# A nanobody against a Halolamina output domain

The starting design is a nanobody (VHH) modelled with its CDR2 lying along an exposed strand of the target, a halobacterial output domain-containing protein from Halolamina. All structures here are computed, and every verdict on binding comes from calculation rather than experiment.

Target, possibly one domain of the protein: MDRDNQGVAERVVGAVATVSGVDPLVLPPLYDAIDPDALDALVEGMTDGEVVFTYAECEITVTAAGVIDVEGSGPATRSAETVPTSN

Starting nanobody: DVQLVESGGGLVQPGGSLRLSCAASGDISGIKIMGWYRQAPGKQRELVATILNNGVTAYADSVKGRFTISRDNAKNTVYLQMNSLRPEDTAVYYCNANNSFGPYSEDGYWGQGTLVTVSS

Predicted structure:
Amino acid sequence: MDRDNQGVAERVVGAVATVSGVDPLVLPPLYDAIDPDALDALVEGMTDGEVVFTYAECEITVTAAGVIDVEGSGPATRSAETVPTSN
Amino acid sequence: DVQLVESGGGLVQPGGSLRLSCAASGDISGIKIMGWYRQAPGKQRELVATILNNGVTAYADSVKGRFTISRDNAKNTVYLQMNSLRPEDTAVYYCNANNSFGPYSEDGYWGQGTLVTVSS
């Protein structure tokens, strides 16, 4: 079962792309934030608990059940940044 | 070989705090993950907290918000700050270090364990 990273690691990249409003292909490699194999192994080996890390300027929480939460500069922040109003 | 030296265990009252330390020495260049596990009498060993070389942490639900794992890279030492301790935290706490973390993770190193007793 050496390919479980398509579940959690791949889903993290997808979730961040969604929150950030960008194509996943333009995001930095997940490996720069966390070894994808280490992430999958931690999640698989935990009976409960969570892993928290920063990726692509978002704070990522992954639970032992594989639930992914992304917190950070979402599309609303990016939309505000493109509005011609100074802040 | 990697040697792990644990310290900081002891007897504490409920609601109290303890700080565990685990100093790593020897051939530590391959160590990628360190952490704390605990085992109460008659129970299975369970993960408490881990920290990767890049600072990423993981916690069991039972300790989240009460325990904090941290690392001093200059000293190759990992700490577990345990706050708001409860009697159910009573266990032998083991430091673990691994050069890999995955389904084939058989190269782990363990300390001898340090007893934490939480009792009035």
């Amino acid at each position: 079962m050496d390919r479980d990273n398509q579940g959690v690691a791949e889903r993290v990249v997808g979730a961040v792309a969604t929150v950030s409003g960008v194509d996943p292909l333009v995001l930095p490699p997940l490996y720069d934030a966390i070894d994808p194999d280490a992430l999958d192994a931690l999640v698989e080996g935990m009976t409960d608990g969570e892993v928290v890390f920063t990726y692509a300027e978002c704070e990522i929480t992954v639970t032992a059940a594989g639930v992914i939460d992304v917190e950070g500069s979402g599309p609303a922040t990016r939309s505000a940044e493109t509005v011609p109003t100074s802040n | 070989d990697v040697q792990l030296v644990e310290s900081g265990g002891g007897l504490v009252q409920p609601g109290g705090s303890l700080r565990l330390s685990c100093a790593a020495s020897g051939d530590i260049s391959g160590i990628k993950i360190m952490g704390w596990y605990r085992q109460a009498p008659g129970k299975q060993r369970e993960l408490v907290a881990t920290i990767l070389n890049n600072g990423v942490t993981a916690y069991a639900d039972s300790v989240k918000g009460r325990f904090t794992i941290s690392r001093d890279n200059a000293k190759n030492t990992v700490y577990l700050q345990m706050n708001s301790l409860r009697p159910e935290d009573t266990a032998v706490y083991y430091c673990n270090a691994n050069n890999s973390f995955g389904p084939y993770s058989e190269d782990g190193y363990w300390g001898q364990g340090t007893l934490v007793t939480v009792s009035s």

Numbering is sequential along each chain, not by an antibody scheme. Binder Thr57 and Tyr59 pair backbone to backbone with target Val52 and Glu50. Binder Leu52, Val56 and Ala58 lie against a hydrophobic patch of target Ile34, Val51 and Phe53, while Ile33 in CDR1 meets target Leu42. In the framework, Lys64 forms a salt bridge with target Glu50. Each variant is compared with the parent, the best design so far.

## CDR2 and the target's strand

With proline in place of Thr57, the modelled interface improves. The backbone hydrogen bond to target Val52 survives, binder Leu52 gains contact with target Ala38, and binder Asp61 loses its packing against target Gly49. Proline has no amide hydrogen, so it presumably bonds through its carbonyl while its ring steadies the backbone. This variant becomes the parent.

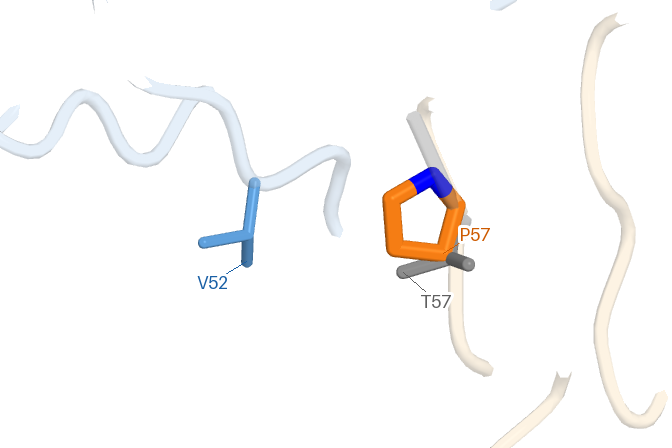
Proline in place of Thr57 near target Val52, with the old side chain gray, the new one orange and target residues blue. Throughout, dashed lines are the polar contacts of just the one model drawn; only those that persist from model to model count as bonds in the text.

Glutamate in place of Leu52, together with isoleucine in place of Tyr104, ranks far lower. The model can no longer place the binder reliably. Leu52 nestles among target Ile34, Ala38 and Leu42, whereas Tyr104 only grazes target Gly45. A buried charge at 52 is the likelier culprit, though the mutations are not tested separately.

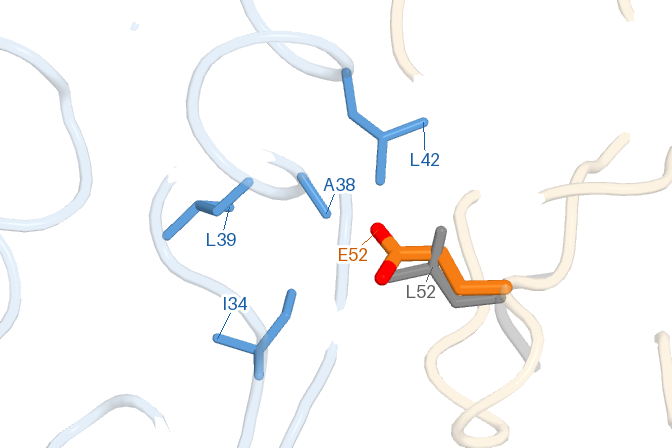
Glutamate in place of Leu52, overlaid on the parent's pose, with target Ile34, Ala38, Leu39 and Leu42.

Glutamate in place of Val56 is expected to hurt badly, and again no dependable pose emerges. The valine rests against target Ile34 and Phe53, where a carboxylate would probably give up water without finding a polar partner.

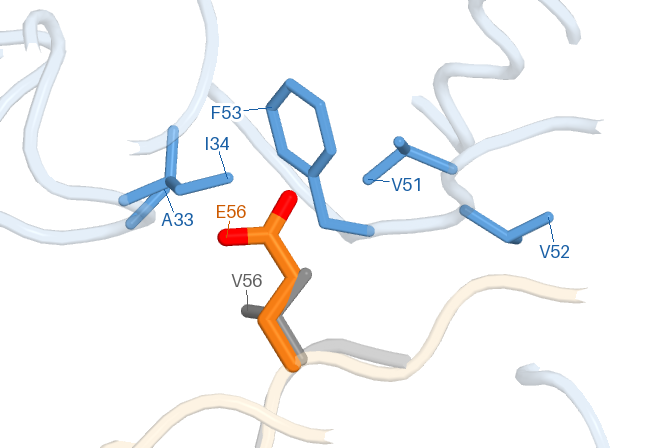
Glutamate in place of Val56, overlaid on the parent's pose, with target Ile34 and Phe53 among its neighbours.

For glutamine in place of Ala58, the predicted effect is strongly negative. The alanine's methyl group sits against target Val51, and with glutamine the binder's position becomes uncertain. The side chain may be too long and polar for this spot.

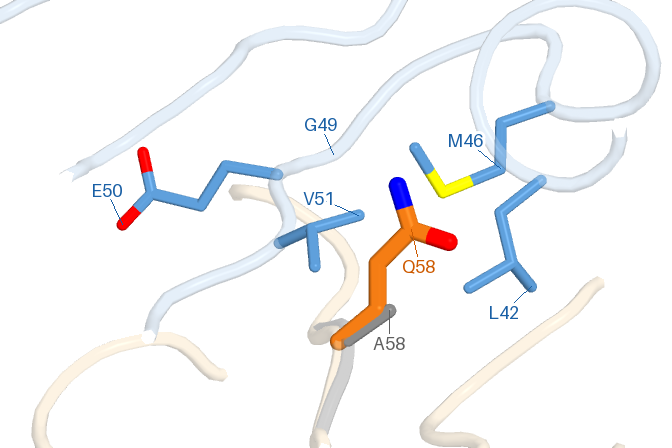
Glutamine in place of Ala58, overlaid on the parent's pose, near target Leu42, Met46 and Val51.

Lysine in place of Ala58 also ranks far lower, with no trustworthy pose. A positive charge might seem to suit this acidic target, but the immediate partner is nonpolar Val51, so local fit probably matters more than net charge.

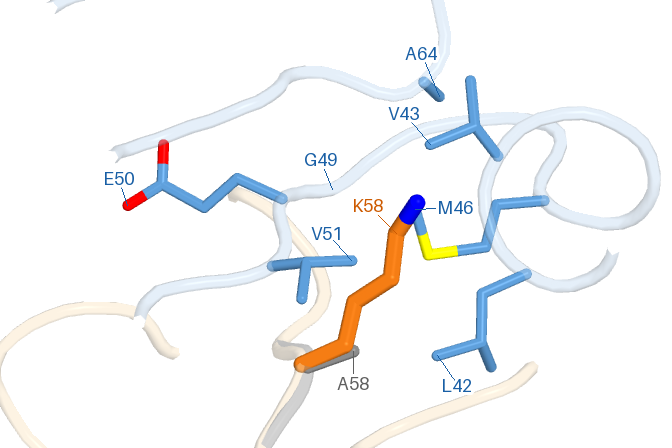
Lysine in place of Ala58, overlaid on the parent's pose, near target Leu42, Val43, Met46 and Val51.

## Around the target's Leu42 and Met46

Leucine in place of Ile33, combined with phenylalanine in place of Tyr104, is expected to help. Position 33 still meets target Leu42, position 104 still only brushes target Gly45, and binder Phe101 picks up contact with target Asp35. The contacts do not reveal which conservative mutation is responsible. Both are carried into the new parent.

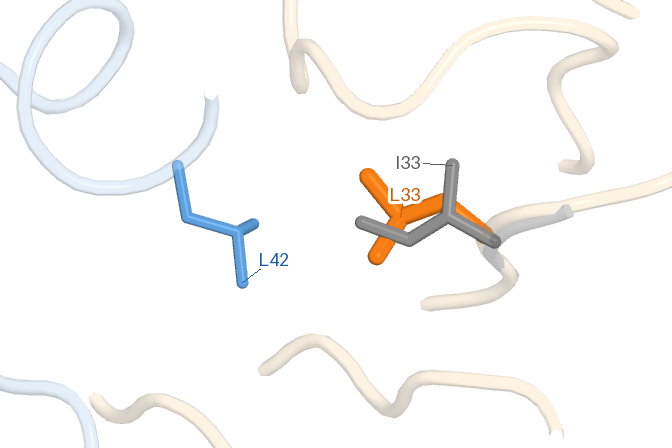
Leucine in place of Ile33, beside target Leu42.

With arginine in place of Ala58 and isoleucine in place of Phe101, the modelled interface deteriorates sharply, leaving no credible pose. In the parent, Ala58 touches target Met46 and Val51, and Phe101 covers target Asp35, Asp37 and Ala38. The glutamine and lysine results suggest arginine alone could account for this, so little can be concluded about isoleucine.

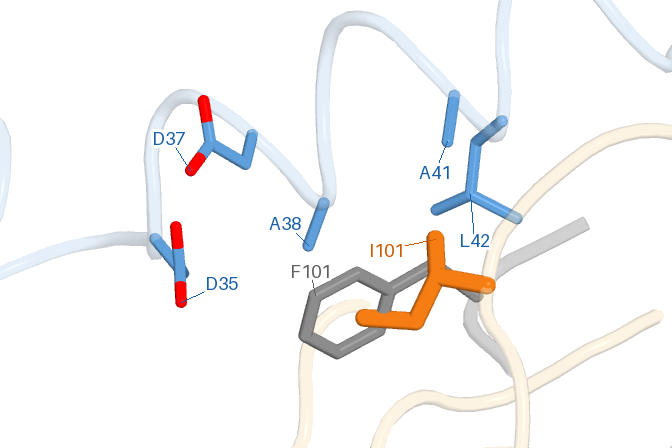
Isoleucine in place of Phe101, overlaid on the parent's pose, near target Asp35, Asp37 and Ala38.

A variant with arginine in place of Pro57 and tryptophan in place of Phe104 ranks far lower. The backbone bond to target Val52 holds, and the tryptophan reaches target Leu42. However, binder Leu33, Leu47 and Leu52 lose their contacts with target Leu42, Met46 and Ala38, respectively. Either a looser backbone or the bulkier ring could be disturbing the fit.

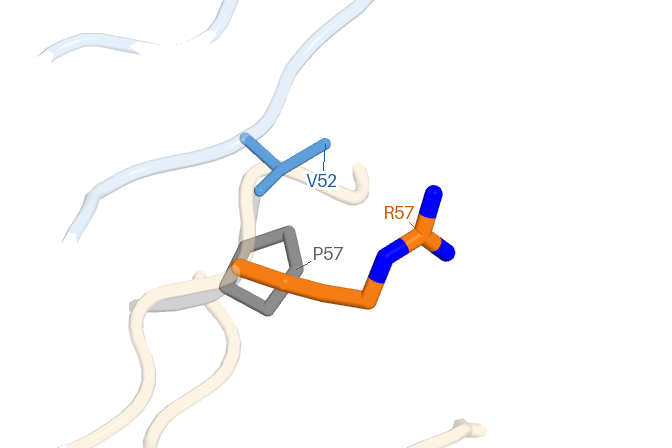
Arginine in place of Pro57, beside target Val52.

Tryptophan in place of Pro57 plus isoleucine in place of Ala58 is expected to hurt. Both add contacts: the tryptophan with target Val52 and Phe53, the isoleucine with target Leu42. Meanwhile binder Leu47 leaves target Met46, binder Leu52 leaves target Ala38, and binder Asn54 loses its hydrogen bond to the backbone of target Ala33. The added bulk may be propping the surfaces apart.

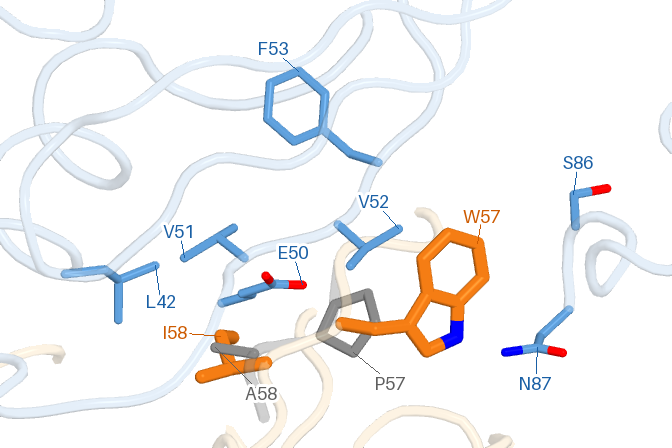
Tryptophan and isoleucine in place of Pro57 and Ala58, with target Leu42, Val51, Val52 and Phe53.

## The helix and strand sides of the site

Serine in place of Pro103 in CDR3 ranks lower. The proline lies against target Gly45 in the helix, whereas serine makes no lasting contact, and binder Phe101 slips off target Asp35 and Asp37. The proline probably both supplies nonpolar surface and shapes the loop.

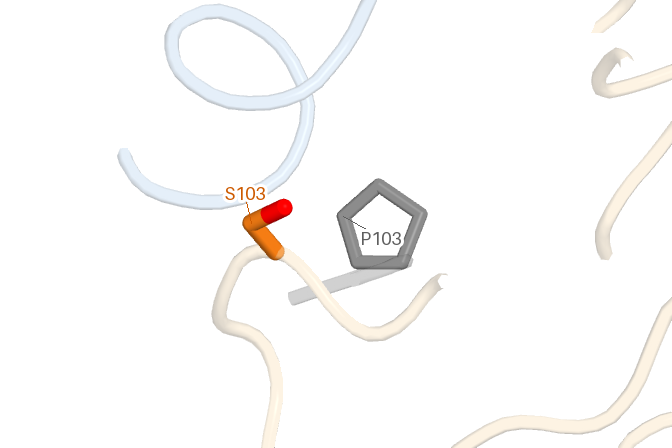
Serine in place of Pro103, with the parent overlaid on the variant's pose and no target residue close enough to draw.

Glutamate in place of Pro57 has a large negative predicted effect. The backbone bond to target Val52 persists, but binder Leu33 and Leu52 lose target Leu42 and Ala38, and binder Asp61 loses its backbone hydrogen bond with target Asp48. Here a change at 57 alone disrupts distant contacts, consistent with proline holding CDR2 in shape. Repulsion from the acidic target may add to the cost.

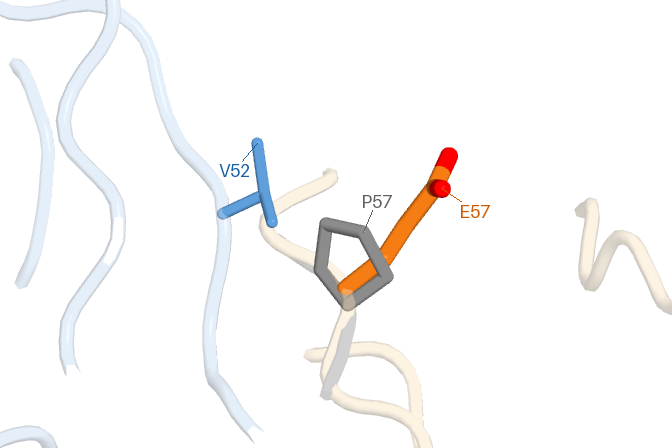
Glutamate in place of Pro57, beside target Val52.

With tryptophan in place of Phe101, the modelled interface deteriorates. The larger ring keeps target Asp37 and Ala38 but trades Asp35 for Ala41, which suggests phenylalanine better matches the start of this helix.

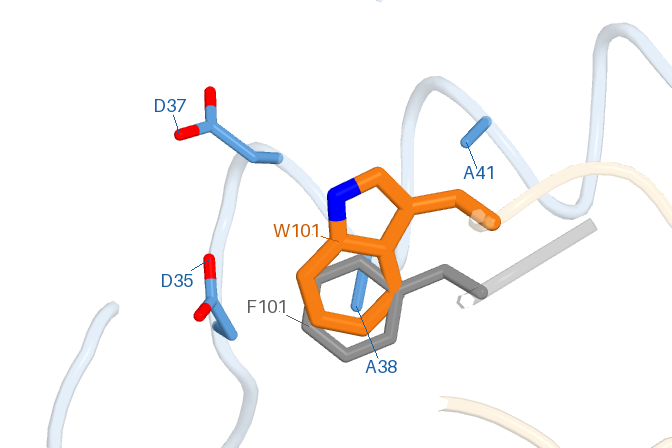
Tryptophan in place of Phe101, with target Asp35, Asp37, Ala38 and Ala41.

Glycine in place of Phe101 likewise ranks lower. The ring's contacts give way to a faint touch on target Ala41, and the binder appears to shift. Its Lys32 gains a salt bridge with target Asp35, and its Leu33 and Thr50 reach target Ala38 and Leu42. These gains apparently cannot offset the missing ring, binder Leu52 leaving target Leu42, and the broken backbone bond between binder Pro57 and target Val52.

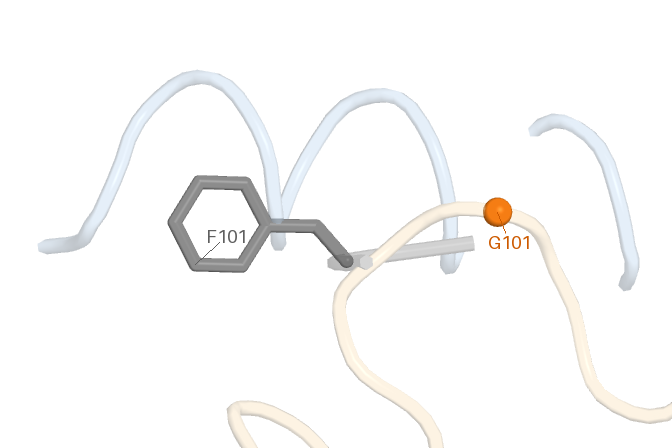
Glycine in place of Phe101, with the parent overlaid on the variant's pose and no target residue close enough to draw.

Leucine in place of Ala58, paired with arginine in place of Tyr59, is expected to hurt considerably. The leucine extends to target Leu42, and the arginine adds a salt bridge to target Glu50 while keeping its backbone bond. Yet binder Leu47 loses target Met46, and binder Phe101 loses target Asp35 and Asp37. Crowding at 58 would fit the earlier variants, although the arginine may share the blame.

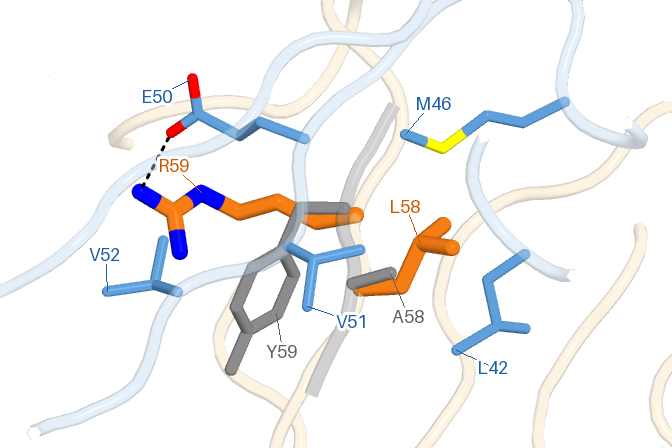
Leucine and arginine in place of Ala58 and Tyr59, with target Leu42, Met46, Glu50 and Val51.

## The CDR3 and CDR2 turns

Arginine in place of Gly102 ranks far higher. The glycine just skims target Ala41, whereas the arginine forms a salt bridge with target Glu44, with no loss of contacts elsewhere. This position probably has room for a long, charged side chain that stays partly in water. The variant becomes the parent.

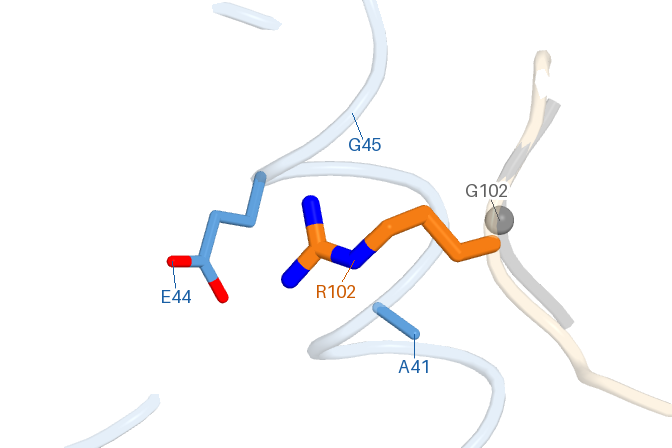
Arginine in place of Gly102, with target Ala41, Glu44 and Gly45.

For glutamine in place of Pro103, the predicted effect is negative. Proline sits snugly against target Leu42 and Gly45, while glutamine only grazes them and Met46. As with serine, a flexible polar residue seems a poor substitute for the compact ring.

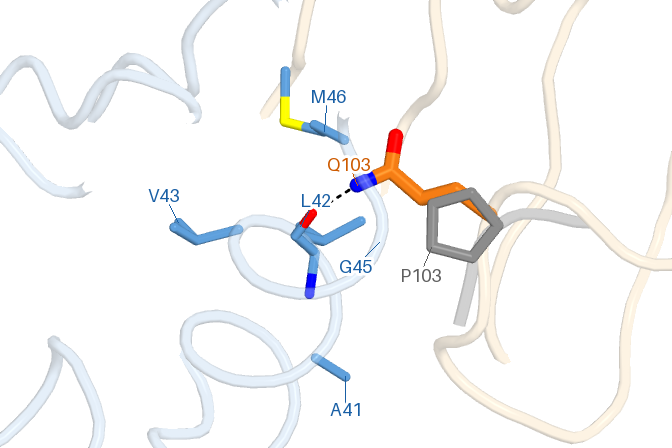
Glutamine in place of Pro103, near target Leu42, Gly45 and Met46.

Serine in place of Asn53 leaves the ranking essentially unchanged. Neither residue keeps in contact with the target, which probably explains the indifference. The parent keeps its asparagine.

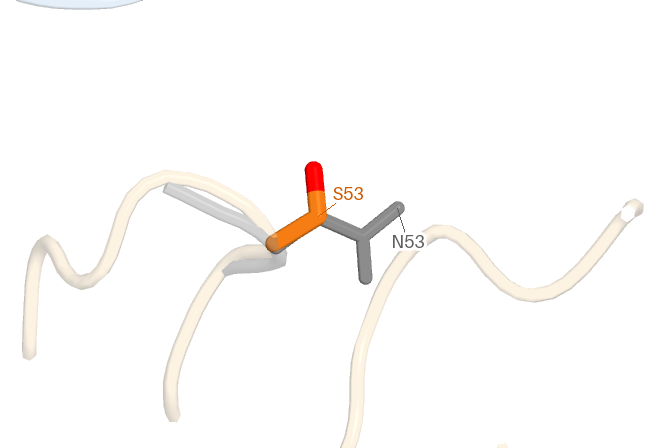
Serine in place of Asn53, with no target residue close enough to draw.

## The interface as a whole

The best design carries leucine in place of Ile33, proline in place of Thr57, arginine in place of Gly102 and phenylalanine in place of Tyr104. It ranks far higher than the start and its interface is confidently modelled, though real binding remains unknown.

Final nanobody: DVQLVESGGGLVQPGGSLRLSCAASGDISGIKLMGWYRQAPGKQRELVATILNNGVPAYADSVKGRFTISRDNAKNTVYLQMNSLRPEDTAVYYCNANNSFRPFSEDGYWGQGTLVTVSS

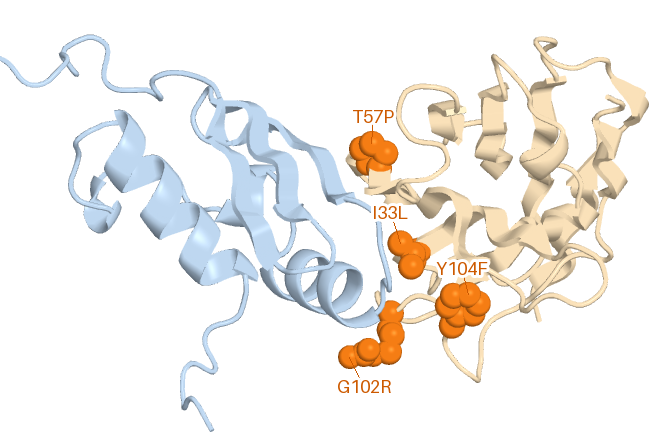
The final complex, with the target pale blue, the binder pale orange and side chains that differ from the start as orange spheres.

The predictions favor a binder that pairs its backbone with the target's strand at Glu50 and Val52, with proline at binder position 57. They favor nonpolar side chains at binder positions 33, 52 and 56 to cover target Ile34, Ala38, Leu42 and Phe53, and a small alanine at 58 against target Met46 and Val51. Along the helix, the preferred CDR3 offers Phe101 to target Asp35, Asp37 and Ala38, and Pro103 to target Leu42 and Gly45. Positive charge fits where it meets an accessible acid, as binder Arg102 does with target Glu44 and binder Lys64 with target Glu50.

The predictions argue against charge in the hydrophobic patch, larger residues at 58, replacing the proline at 57 or 103, and enlarging or removing the ring at 101. A new contact tends not to pay when it displaces existing packing.